Side-chain substitutions in a minibinder against an enoyl-CoA hydratase/isomerase family protein

The surface this binder covers is an exposed strand edge and the helices on either side of it, on an enoyl-CoA hydratase/isomerase family protein from Actinomycetota. It is largely hydrophobic, with charged residues around the rim. The 68-residue minibinder pairs its first strand with that edge and lays two helices alongside. All the structures and outcomes here come from computation, and none has been checked at the bench.

Target sequence: MAECPRDTGRLMADALERTSPVLIAAMHGHVVGGGLVIGAACDLRIATDDVSFSIPEVDLGIPLAWGGIPRLVREIGPALTKELVMTCRPFGAEEALASGFLNRIVPAAELDAAVDELAEAVASRPRGAVLATKRHVNAVTDQMVGTGRSWSDADGLTSALRDPEGQASRKAYMERMQAKKRAKKK

Starting binder sequence: VVVILDINDGPNPEITYPIVGKIDDEEFRRDIREIIEHIRALLREDDLTPSQRRLLQALLRAFEEILQ

This is the structural model for those sequences.
């Protein structure tokens, strides 16, 4: 069957996952929603010790998409995935490290050096063996928790967008974000 | 080849894109073009939040710059 246009975000994240270069996510400041999913599609993840993560999609009246749910389940398990997605609560570097989402946390001043060191450690190795390892790990991971499972991101999103309660929540969220922008400009 | 995605999605998200161990071959370029096409397809959807759109636009610029 032809791919549904609403699955395009999952396919984008899948393309990041299978690309031949090794992807390292260097995360700092606020990593929110789609940014977190892009980080989850990377091979390796380093964050600053003061990073803030959050998944605000439920406050917007929509479920997390782009293949974020299976990728979170892979890394941190289903119970924590449900809590973080359903409550939208922020979570920090220590929780993300302890749950398995992050390879490492470092002080903010050391992020660039730490990421460069990890990148050089990978880049100094034979490209063929590194790529074979990435592909093998991804193949095993897909057998465990695939991103193309039967319940599609598109079906969840379509249903949630029709829900009046979700529409009201999205409106309230947008108003809060606009108020924050006006306050910061002062 | 290692690609670093610097991710900070605050009020003004920015993705910077250093490449370490550059190898410029056709397999690498094909993979980057594939990512670009998927990002472009996603940007054509009408249900992106403003934050998601800014993030994807930054990501698109980063990958397009690699091919230049």

Each trial modifies the best design so far, initially the starting binder, and every substitution is in the binder.

Trial 1, L59Y, is predicted to weaken binding. L59, in the binder's second helix, rests against target I38. With tyrosine there is no reliable model of the complex, so it is only an inference that a large ring with a hydroxyl fits this hydrophobic spot poorly. Leucine stays.

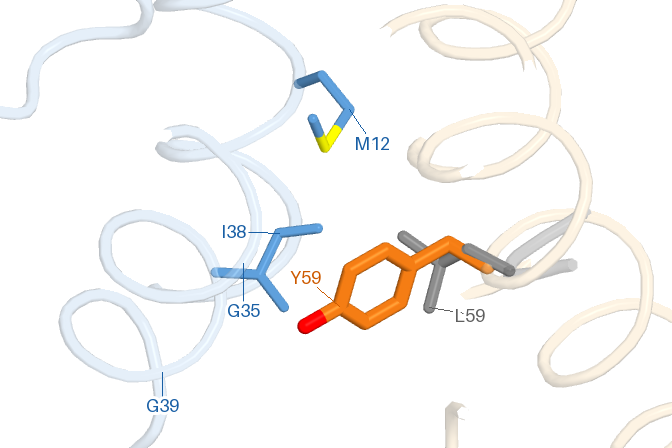
L59Y laid onto the earlier pose near target M12, G35, I38 and G39, with the old side chain gray, the new one orange and target residues blue. These views use one predicted model apiece and draw its polar contacts as dashes; the discussion ignores those that don't recur across predictions.

Trial 2, V1L, leaves predicted binding about the same. The terminal valine touches target P21, whereas leucine reaches target A123, R127 and L131. Both hydrogen-bond through the backbone to target V22. Binder E27 loses its salt bridge to target R127, perhaps offsetting the new packing, and the substitution is dropped.

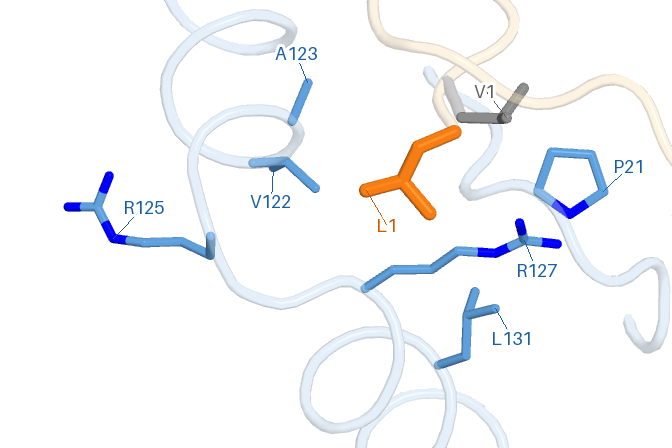
V1L with target P21, A123, R127 and L131.

In trial 3, V1E, predicted affinity is lower. The variant cannot be placed on the target with confidence, so the fate of valine's contacts is unknown. Since leucine is tolerated, the likely problem is putting a charge beside nonpolar target P21. Valine remains.

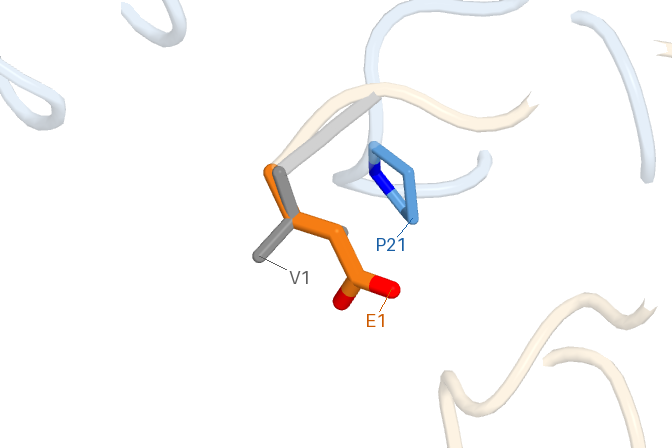
V1E beside target P21.

Trial 4, E34K, makes little difference to predicted affinity. E34, in the binder's first helix, touches target A15 and forms a salt bridge with target R18, while lysine makes no lasting contact. That ion pair apparently contributes little, as is common for exposed ones. The substitution is not kept.

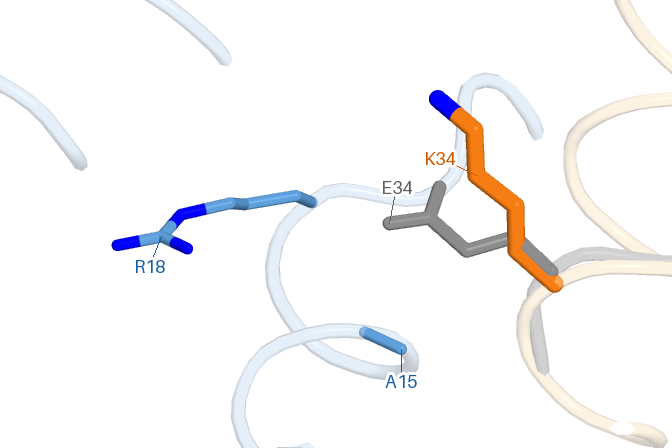
E34K with target A15 and R18.

Trial 5, N8D, is about level by the score. At the end of the binder's first strand, either residue lies against target H28 and hydrogen-bonds to the backbone of target H30, which may explain the tolerance. Some contacts elsewhere lapse, including binder V2 against target V22, at no evident cost. Asparagine stays.

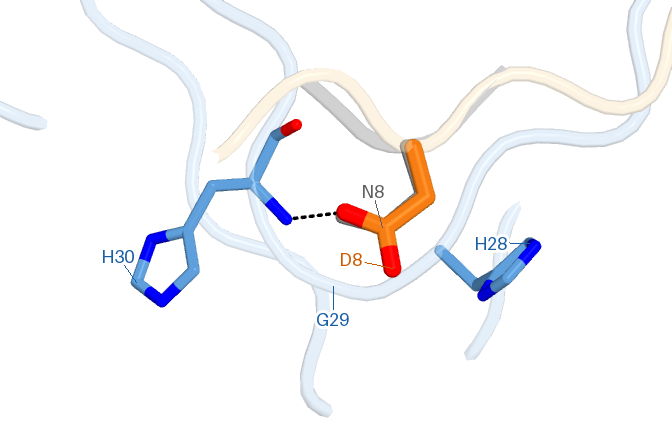
N8D with target H28, G29 and H30.

Trial 6, I35T+H38N, is expected to be a far weaker binder. Both positions are in the first helix, where I35 nestles among target A15, L16 and T19, and H38 covers target L11 and M12. The variant has no dependable bound structure. Smaller polar side chains probably cover this hydrophobic patch badly, but the blame cannot be divided between them. Neither is kept.

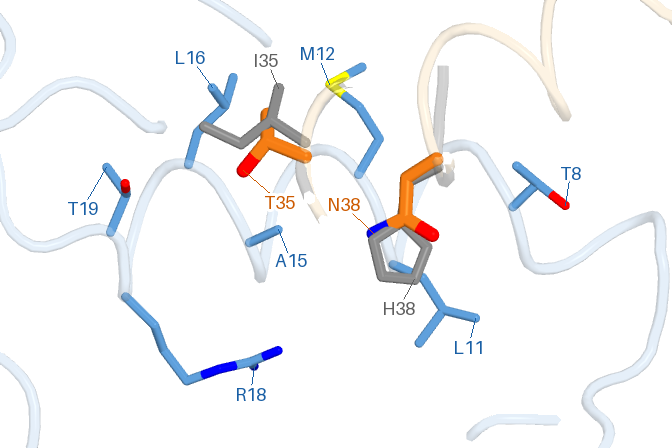
I35T+H38N with target L11, M12, A15, L16 and T19.

With D9H in trial 7, predicted binding is essentially unchanged. D9, in the loop after the binder's first strand, touches target V31 and hydrogen-bonds to the target backbone at H30, V32 and G35. Histidine gives up the G35 bond and adds packing against V32, while binder E27 loses its bridge to target R127. The trade seems even and is not adopted.

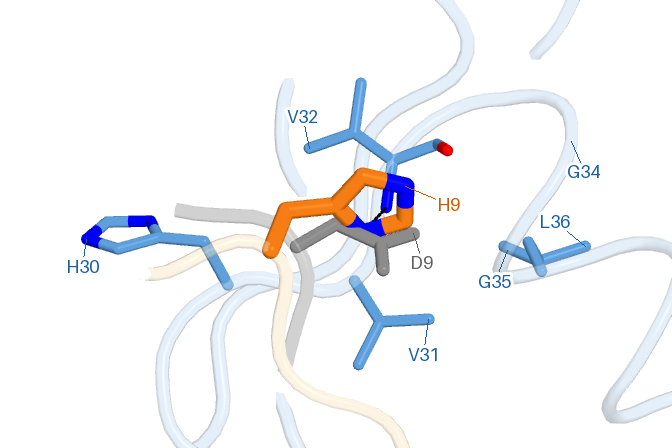
D9H with target H30, V31, V32 and G35.

Trial 8, L5M+P50Y, also has about the same predicted affinity. In the first strand, methionine preserves leucine's backbone pairing and its contact with target C42, and extends to target L16 and I38. Position 50, in the second helix, has no consistent target contact before or after. Losses elsewhere, including binder L55 against target I38, may cancel the extra packing. Both substitutions are set aside.

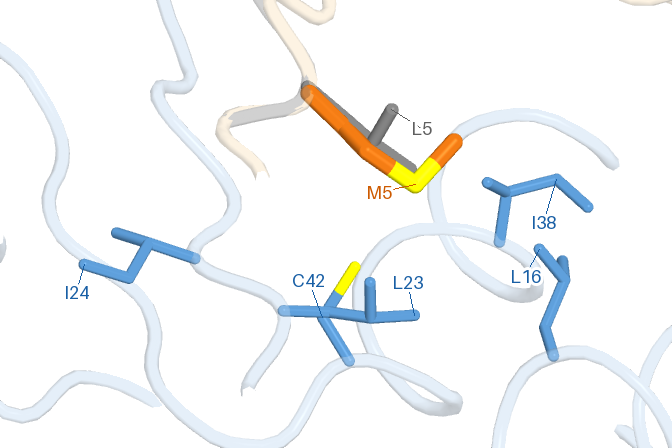
L5M with target L16, I24, I38 and C42.

Trial 9, Q52D, is predicted neither to strengthen nor to weaken binding appreciably. Like glutamine, aspartate at this second-helix position leans on target W66. It adds a hydrogen bond to the backbone of target G34 but brings a negative charge near target E57, and these effects plausibly balance. Glutamine is retained.

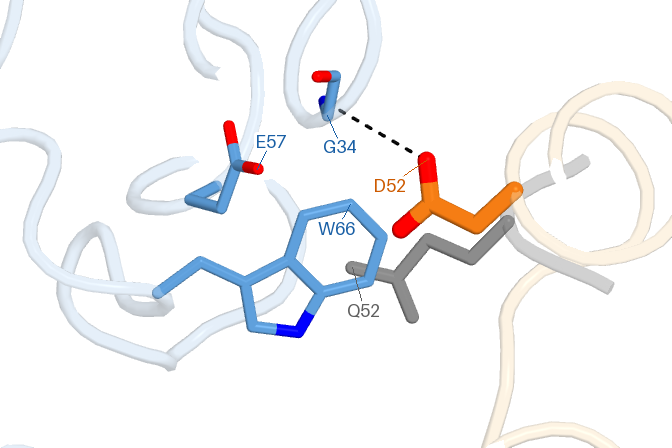
Q52D with target G34, E57 and W66.

Trial 10, D9S, is predicted to strengthen binding. Serine keeps the hydrogen bonds to target H30 and V32 but loses aspartate's contacts with target V31 and G35, so the contacts alone do not explain the gain. Histidine also removes the negative charge without benefit, which suggests that small size matters in this loop. This becomes the best design so far.

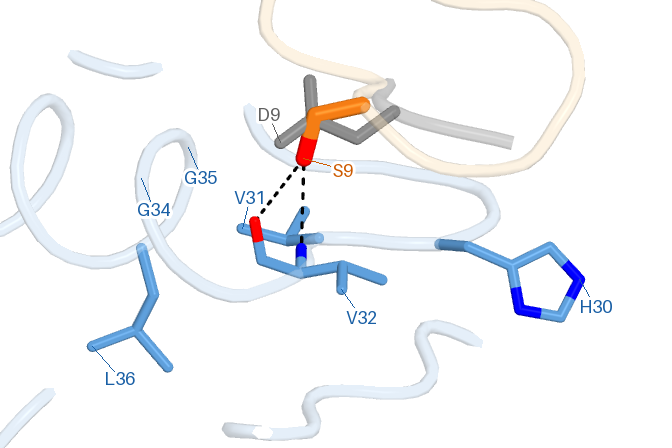
D9S with target H30, V31, V32 and G35.

Trial 11, V3I+A58S, is superior by the score. In the first strand, isoleucine has the same partners as valine, packing against target P21 and L23 and pairing with the backbone of target V22 and I24. Position 58, in the second helix, has no persistent target contact in either form. The extra carbon of isoleucine may fill space better, but neither substitution is tested alone. Both are carried forward.

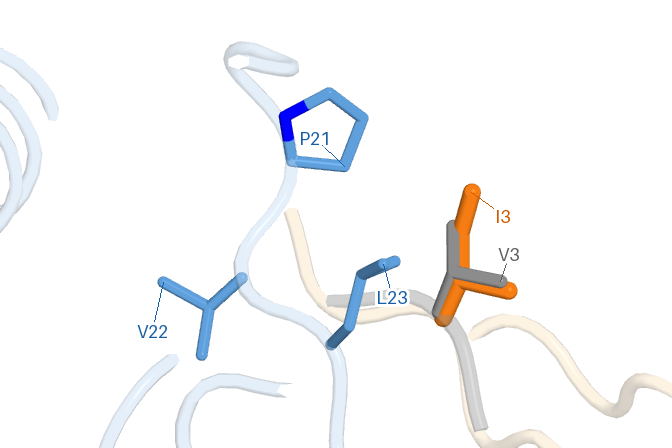
V3I with target P21, V22 and L23.

For trial 12, D25P+E27D, predicted binding is weaker. In the best design so far, binder D25 in a loop pairs with target R127, and binder E27 in the first helix pairs with target R135. Proline does not engage the target, and the shorter D27 takes over R127, so the R135 bridge is lost. That loss or the stiffer loop could be responsible, and the pair is discarded.

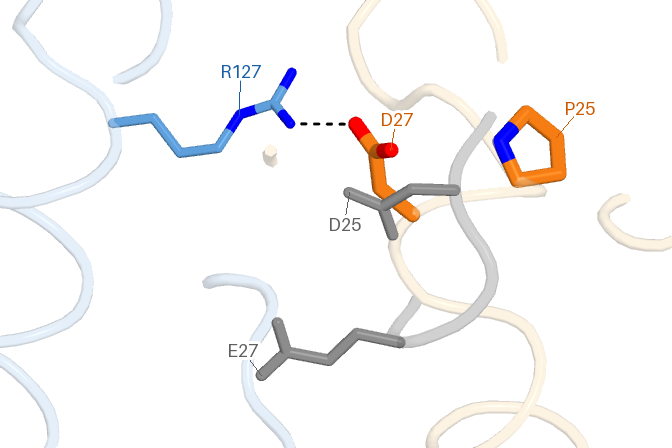
D25P+E27D near target R127, with the old binder laid onto the new pose.

In trial 13, P18R, predicted affinity is much higher. Proline in the binder's second strand has no regular target partner, whereas arginine forms salt bridges with target D112 and D116. It may also ease the repulsion between binder D6 and target D112, and removing proline may suit the strand. Elsewhere, binder I39 gains contact with target M12 and binder L5 loses target C42. The substitution joins the best design so far.

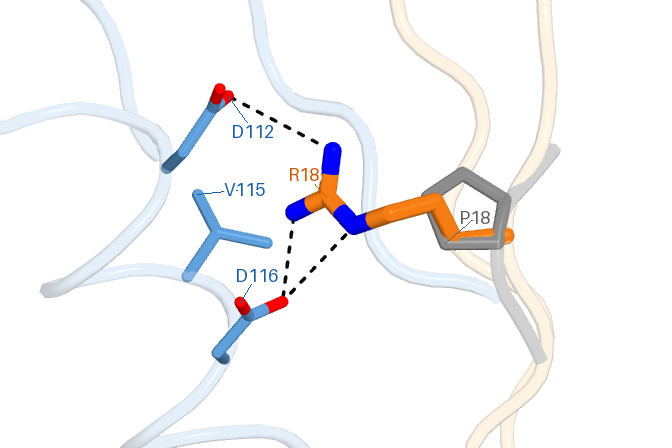
P18R with target D112, V115 and D116.

Trial 14, L42Y, is inferior by the score. Leucine in the first helix sits among target T8, G9, M12 and W66. Tyrosine adds a hydrogen bond to W66 but loses M12, and binder E45 loses its hydrogen bond to target T8. A close aliphatic fit seems worth more here than the new polar contact, and leucine stays.

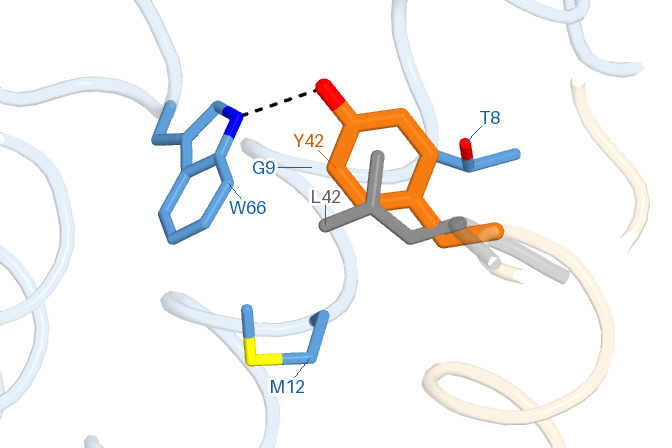
L42Y with target T8, G9, M12 and W66.

Trial 15, E34Y+D46L, leaves predicted binding about where it is. Tyrosine exchanges the salt bridge to target R18 for contact with target A15, again suggesting that position 34 is permissive. The binder's loop residue D46 only grazes target R6, and leucine finds no stable partner. Neither is carried forward.

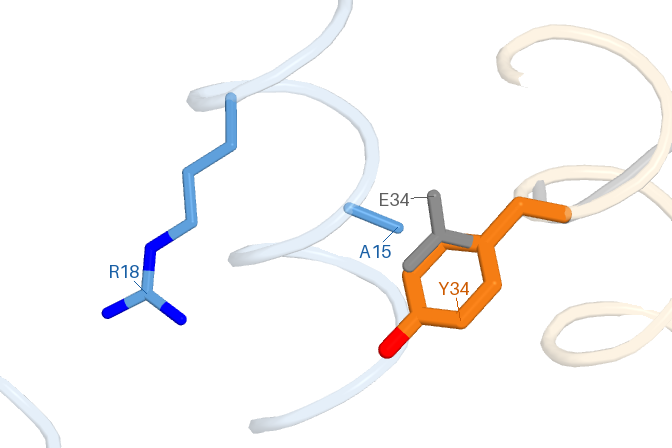
E34Y with target A15 and R18.

The best design overall comes from trial 13 and carries V3I+D9S+P18R+A58S. It is expected to be a far stronger binder than the start, and its interface is modelled with confidence.

Final binder sequence: VVIILDINSGPNPEITYRIVGKIDDEEFRRDIREIIEHIRALLREDDLTPSQRRLLQSLLRAFEEILQ

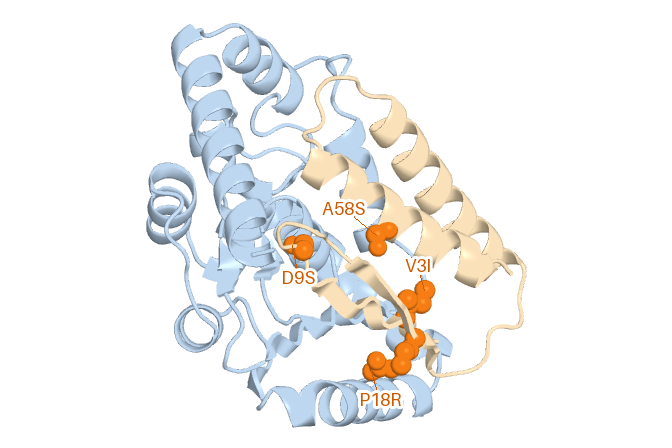
The whole final complex, with the target pale blue, the binder pale orange and the side chains that differ from the start as orange spheres.

The predictions favor a binder whose first strand and adjoining loops pair with the target backbone from V22 to H30, with aliphatic side chains at binder positions 2, 3, 4 and 7. The helices supply further packing through binder I35, H38 and L42 against the target helix bearing M12 and L16, and through binder L55 and L59 against target I38. Around that core, the models prefer a small polar residue at binder position 9, the acidic binder pair D25 and E27 facing target R127 and R135, and above all arginine at binder position 18 facing target D112 and D116.

On the binder, the predictions argue against tyrosine at 42 or 59, glutamate at 1, smaller polar residues at 35 and 38 together, and D25P+E27D. Positions 8, 34 and 52 accept the alternatives tried without a predicted gain, so an added contact is not in itself a reason to expect tighter binding.